# Substitutions in a minibinder against a PadR domain protein

The target is Transcription regulator PadR N-terminal domain-containing protein.

Target sequence: MLRRIILGFMGLHILYHASREPITGAFIMKELERHGYNVSPGTIYPLLRKMESSGLLKSRWEVRNGRKVRIYEITQEGLKLLEEGRKKVRELCNEILGEKK

Starting minibinder: SEEEEDGVSDAELLAMMGPKIRPHVARALRLERRAEKRGGMDEETKAAIMKVIRLHAEATYRAVVLQ

Every structure and effect on binding described here is a computed estimate, not a measurement.

## Step 1: Binder Ser9 and Val64

Q: Ser9 grazes the target's Arg3, while Val64 rests against its Tyr16 and Arg86. Does changing serine 9 to glutamate and valine 64 to isoleucine compromise binding?

A: No, predicted binding matches the start, which remains the working design. The longer Ile64 also reaches the target's Leu12, but Glu9 stays peripheral and the binder's Asp10 loses its salt bridge to target Arg3. Gain and loss may cancel.

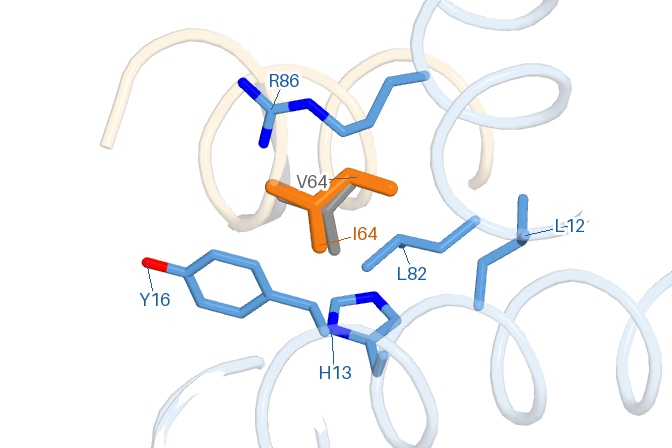
Valine 64 to isoleucine near target Leu12, Tyr16 and Arg86, with the old side chain gray, the new one orange and target residues blue. Dashes in these pictures mark polar contacts in a single prediction; the discussion ignores those that don't recur across predictions.

## Step 2: Binder His56 and Val64

Q: His56 contacts the target's Ile6, Phe9 and Tyr37, hydrogen bonding to the last. What does histidine 56 to asparagine, with valine 64 to isoleucine again, do to the strength of the complex?

A: Nothing notable is predicted, and neither is kept. The smaller Asn56 retains the hydrogen bond but nestles only against target Phe9. Ile64 adds target Leu12 and His13, perhaps compensating.

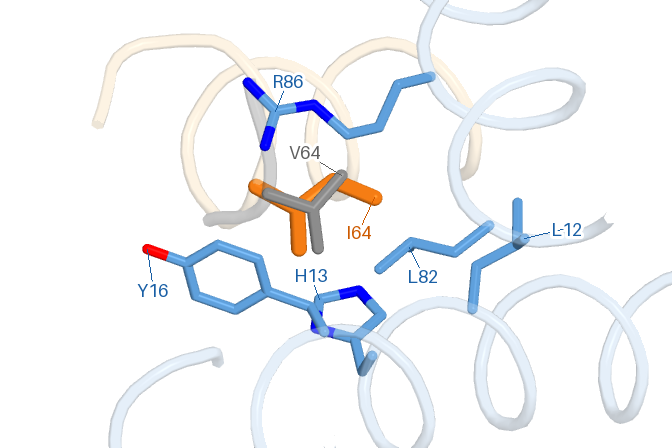
Valine 64 to isoleucine beside target Leu12, His13, Tyr16 and Arg86.

## Step 3: Binder Val25 and Tyr61

Q: Val25 meets the target's Ile6, and Tyr61 lies across its Val89, Arg90 and Cys93. Does changing valine 25 to lysine and tyrosine 61 to arginine sacrifice binding strength?

A: Yes, predicted strength falls sharply, and the binder cannot be placed reliably. Both substitutions put charge against largely nonpolar surface, so either could be responsible. Both are dropped.

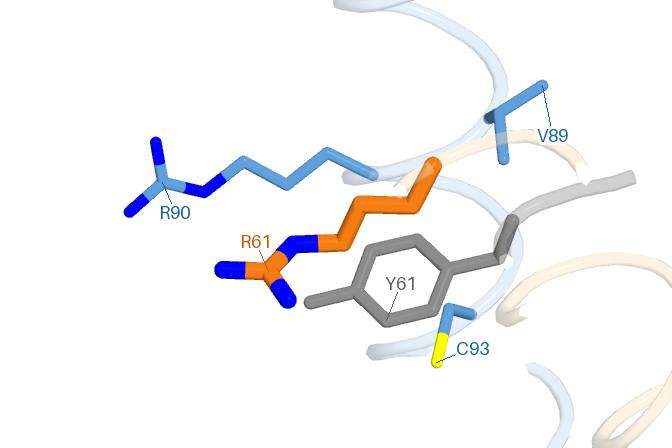
Tyrosine 61 to arginine, with target Val89, Arg90 and Cys93.

## Step 4: Binder Ala28 and Met41

Q: Ala28 brushes the target's Leu2, and Met41 its Met1. Does changing alanine 28 to serine and methionine 41 to serine compromise binding?

A: Yes, modelled binding is worse and the binder's position becomes uncertain, so the pair is discarded. Such faint contacts hardly explain the loss, though serine might unsettle the binder's own fold.

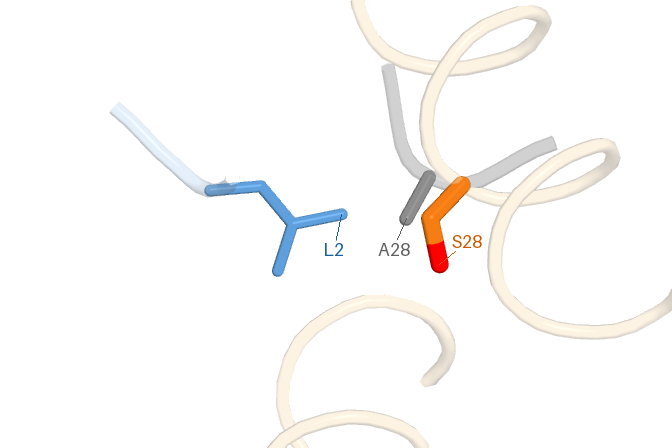
Alanine 28 to serine, with target Leu2.

## Step 5: Binder Ile21 and Val64

Q: Ile21 only skims the target's Gly36, and Val64 still meets its Tyr16 and Arg86. What do isoleucine 21 to tyrosine and valine 64 to isoleucine do to the complex?

A: They are predicted to strengthen it, and this becomes the working design. Tyr21 lies against the target's Gly36 and Tyr37 and hydrogen bonds to its His35 backbone, while Ile64 adds target Leu12. Tyrosine suits such a loop by offering both a flat ring and a hydroxyl. Ile64 brought no gain in earlier pairings, but neither substitution is tested alone.

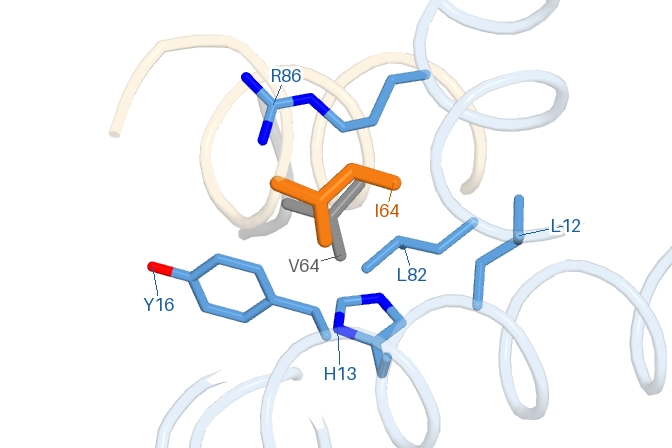
Valine 64 to isoleucine among target Leu12, Tyr16 and Arg86.

## Step 6: Binder Glu2 and Tyr21

Q: Glu2 has no lasting target contact, while Tyr21 engages the target's His35 to Tyr37. Does changing glutamate 2 to aspartate and tyrosine 21 to arginine sacrifice strength?

A: No, computed strength is preserved, and the working design stands. Asp2 remains free. Arg21 loses target Tyr37 but keeps the Gly36 contact and the bond to the His35 backbone, suggesting that reach and a hydrogen bond donor matter more than a ring.

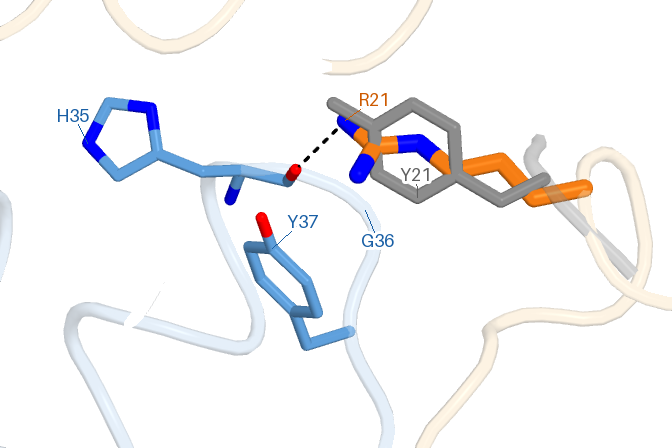
Tyrosine 21 to arginine, with target His35, Gly36 and Tyr37.

## Step 7: Binder Val25 and Arg54

Q: Val25 touches the target's Ile6, while Arg54 leans on its Ile96 and bonds to that residue's backbone. Do valine 25 to tyrosine and arginine 54 to glutamate compromise binding?

A: Yes, severely in the prediction, which finds no dependable arrangement. Tyrosine may be too bulky for valine's space, and glutamate cannot donate arginine's hydrogen bond. Neither is carried forward.

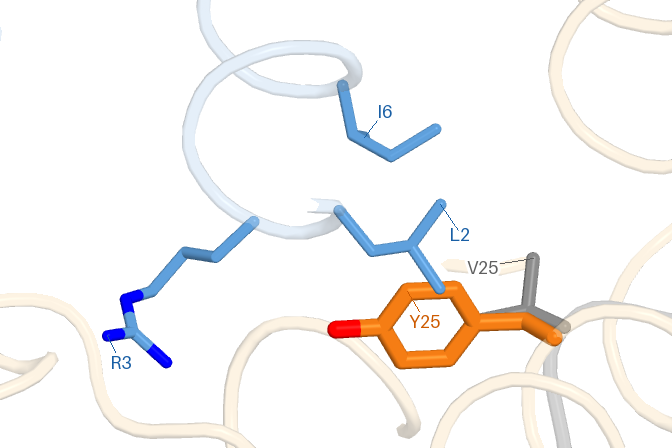
Valine 25 to tyrosine, with target Leu2, Arg3 and Ile6.

## Step 8: Binder Val8 and Ala15

Q: Val8 sits against the target's Arg3, and Ala15 makes a backbone hydrogen bond to its Asn38. What do valine 8 to isoleucine and alanine 15 to lysine do to the complex?

A: They strengthen it in the model, and both join the working design. Ile8 extends to the target's Leu7 and bonds through its backbone to target Arg3, while Lys15 keeps alanine's bond. Extra nonpolar contact may help hold the binder's loop, though the gain belongs to the pair.

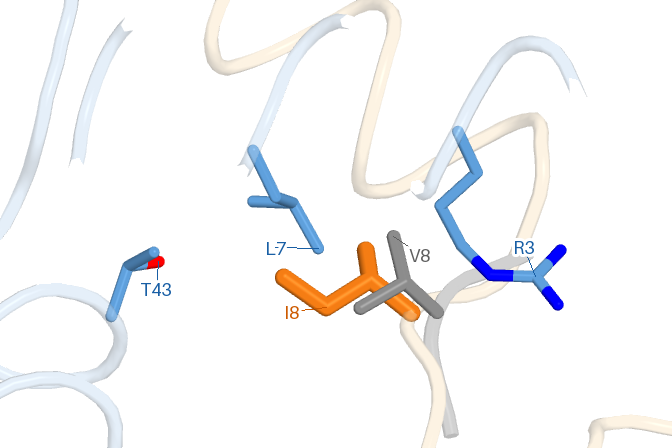
Valine 8 to isoleucine, with target Arg3, Leu7 and Thr43.

## Step 9: Binder Glu5 and Ala59

Q: Glu5 has no persistent partner here, and Ala59 grazes the target's His13. Does changing glutamate 5 to aspartate and alanine 59 to serine sacrifice strength?

A: No, expected strength holds level, and neither is adopted. Asp5 skims the target's Lys50, and Ser59 its His13 and His35, probably too lightly to matter.

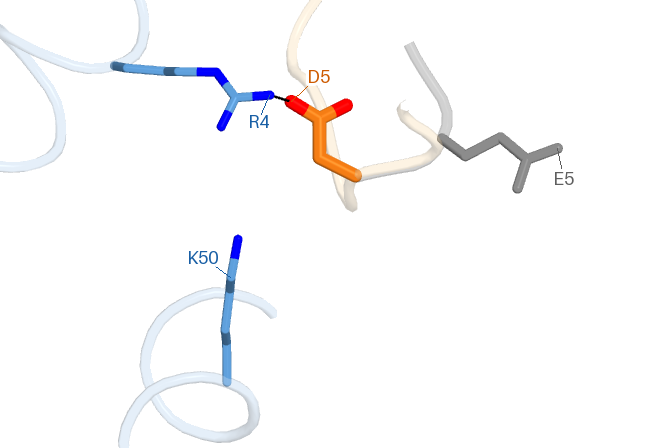
Glutamate 5 to aspartate, with target Arg4 and Lys50.

## Step 10: Binder Glu4 and Met17

Q: Glu4 brushes the target's Arg3, while Met17 fits against its Ile6 and Tyr37. Do glutamate 4 to serine and methionine 17 to phenylalanine compromise binding?

A: Yes, predicted binding is far worse, with no trustworthy placement, and both are dropped. A rigid ring may not fit where flexible methionine does, although Ser4 cannot be cleared of blame.

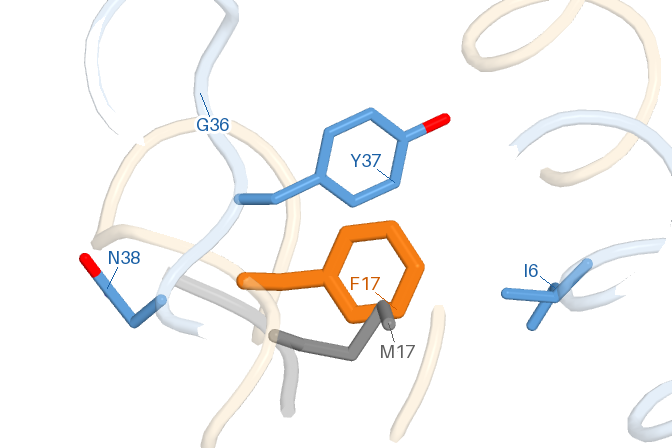
Methionine 17 to phenylalanine, with target Ile6, Gly36, Tyr37 and Asn38.

## Step 11: Binder His56 and Ala59

Q: His56 still contacts the target's Ile6, Phe9 and Tyr37, bonding to the tyrosine, and Ala59 grazes its His13. What do histidine 56 to methionine and alanine 59 to serine do to the complex?

A: The computed complex is stronger, and both enter the working design. Met56 gives up the hydrogen bond but touches all three residues, while Ser59 only brushes target His35. A pliable nonpolar chain plausibly suits this greasy patch better than histidine or asparagine. Ser59 brought no gain in step 9, though that pairing does not isolate its role.

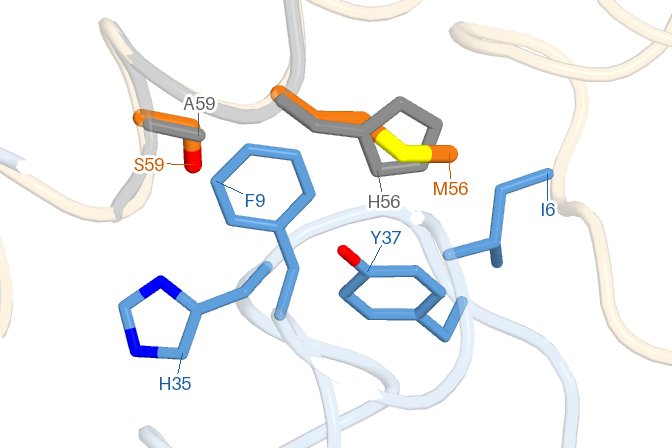
Histidine 56 to methionine and alanine 59 to serine, with target Ile6, Phe9, His35 and Tyr37.

## Step 12: Binder Glu3 and Glu5

Q: Glu3 skims the target's Arg3 and Arg4, and Glu5 now forms a salt bridge with that Arg4. Does changing glutamate 3 to threonine and glutamate 5 to glutamine sacrifice strength?

A: No, predicted strength is preserved, and the working design is unchanged. Thr3 drifts free and Gln5 only grazes target Arg4. A salt bridge that comes and goes on a loose tail is probably worth little.

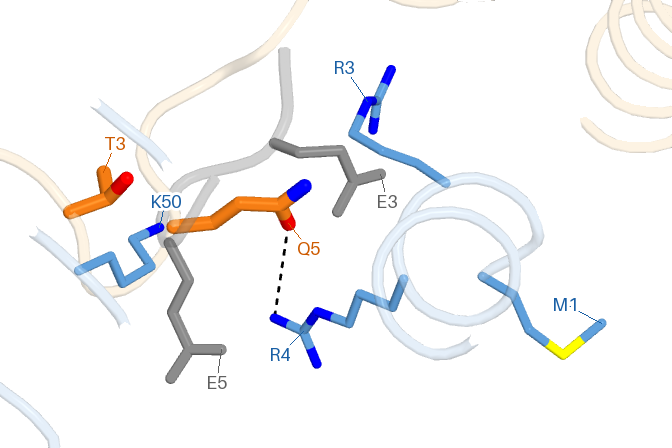
Glutamate 5 to glutamine and glutamate 3 to threonine, with target Arg3 and Arg4.

## Step 13: Binder Arg22 and Ile49

Q: Arg22 lightly touches the target's Asn38, and Ile49 rests on its Met1. Do arginine 22 to isoleucine and isoleucine 49 to threonine compromise binding?

A: No, modelled binding matches the working design, which stays. Ile22 has no stable partner, Thr49 only skims target Met1 and Leu2, and the binder's Tyr21 loses its hydrogen bond. These contacts seem individually modest.

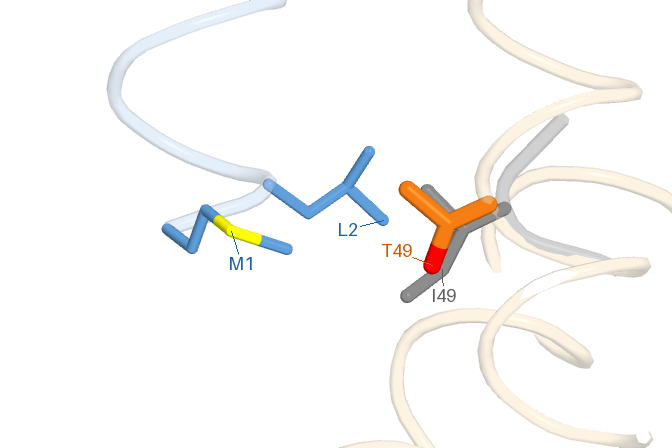
Isoleucine 49 to threonine, with target Met1 and Leu2.

## Step 14: Binder Ser1 and Leu29

Q: Ser1 makes no regular target contact, while Leu29 meets the target's Leu2. What do serine 1 to glutamate and leucine 29 to phenylalanine do to the complex?

A: They are predicted to weaken it and are set aside. Glu1 stays free and Phe29 still meets target Leu2, but target Leu7 now touches the binder's Leu13 instead of Ile8. The larger ring may shift the fit, though the contacts give no clear cause.

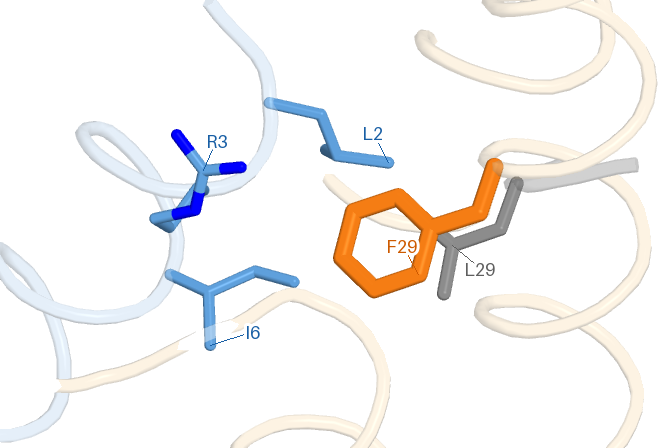
Leucine 29 to phenylalanine, with target Leu2, Arg3 and Ile6.

## Step 15: Binder Val25 and Glu32

Q: Val25 lies against the target's Ile6, and Glu32 brushes its Met1 and Leu2. Does changing valine 25 to glutamate and glutamate 32 to glutamine sacrifice strength?

A: Yes, computed strength drops steeply, no reliable complex emerges, and both are discarded. Lysine, tyrosine and glutamate at position 25 all accompany large losses, suggesting a snug nonpolar site, although each comes with a second substitution.

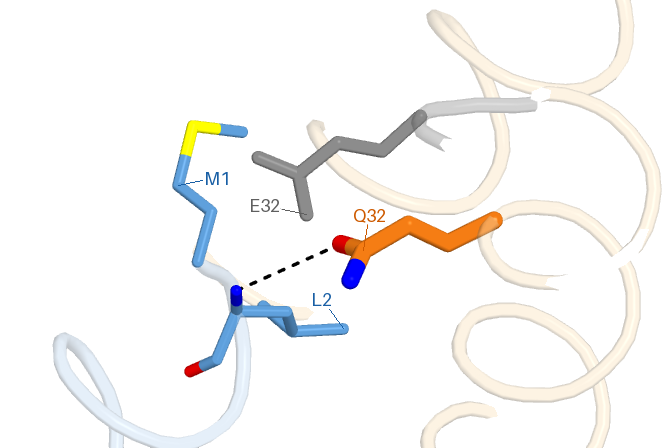
Glutamate 32 to glutamine, with target Met1 and Leu2.

## Step 16: Binder Glu4 and Ala63

Q: Glu4 currently lacks a steady partner, and Ala63 skims the target's His13, Tyr16 and His35. Do glutamate 4 to aspartate and alanine 63 to proline compromise binding?

A: Yes, expected binding is worse, so neither stays. Asp4 grazes target Arg3, Pro63 presses on target His35, and the binder's Ser59 bonds to that histidine's backbone. Proline may nonetheless distort the binder's third helix, since it lacks a backbone hydrogen to donate.

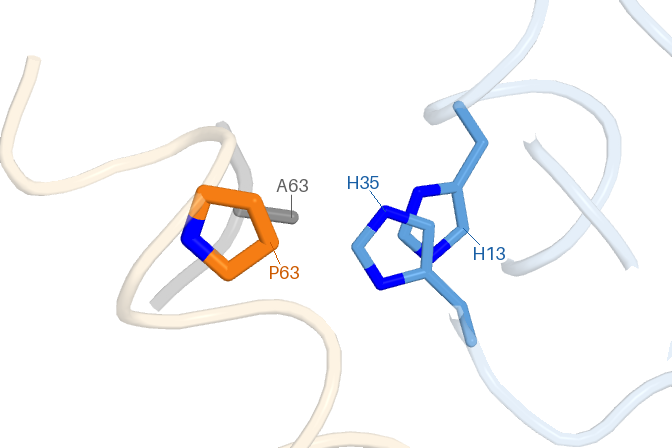
Alanine 63 to proline, with target His13 and His35.

## Step 17: Binder Arg54 and Glu58

Q: Arg54 leans on the target's Ile96, and Glu58 brushes its Cys93 and Leu97. What do arginine 54 to asparagine and glutamate 58 to arginine do to the complex?

A: They weaken it in the prediction and are not kept. Asn54 still meets target Ile96 and Arg58 reaches target Leu97, so the contacts leave the loss unexplained. Asparagine's poor fit to helices may contribute.

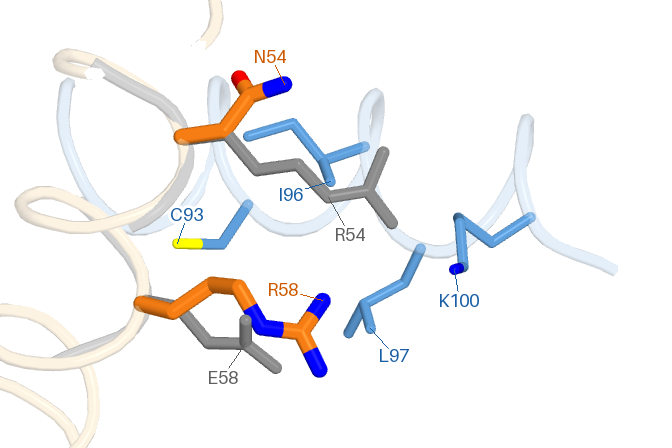
Arginine 54 to asparagine and glutamate 58 to arginine, with target Cys93, Ile96, Leu97 and Lys100.

## What this target wants

The best design carries the substitutions from steps 5, 8 and 11. It is predicted to bind far better than the start, with a confidently modelled interface.

Final sequence: SEEEEDGISDAELLKMMGPKYRPHVARALRLERRAEKRGGMDEETKAAIMKVIRLMAESTYRAIVLQ

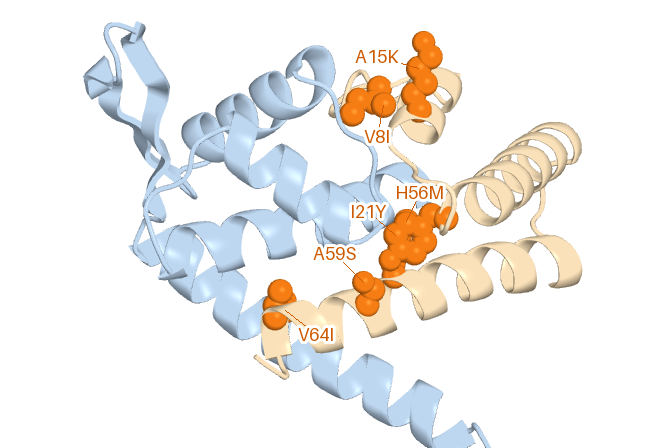
The final complex, with the target pale blue, the binder pale orange and side chains that differ from the start as orange spheres.

The predictions favor well-fitted nonpolar side chains along the target's first helix. Binder Leu13, Met17, Val25, Val52 and Met56 surround target Ile6, while binder Ile8 meets target Leu7 and binder Leu29 meets target Leu2. On the binder's third helix, Ala57, Thr60, Tyr61 and Ile64 extend the interface across target Phe9, Tyr16, Arg86 and Val89, with Thr60 hydrogen bonding to target His13.

The target's His35 to Asn38 loop takes hydrogen bonds from the backbone of binder residues 15, 16 and 18, and appears to welcome a long donor such as tyrosine or arginine at binder position 21. Charge changes in the binder's N-terminal tail seem to matter little.

Although every substitution is tested in a pair, the predictions argue against charge or bulk at binder position 25, phenylalanine at 17 or 29, proline at 63, serine at both 28 and 41, and casually replacing Arg54 or Tyr61.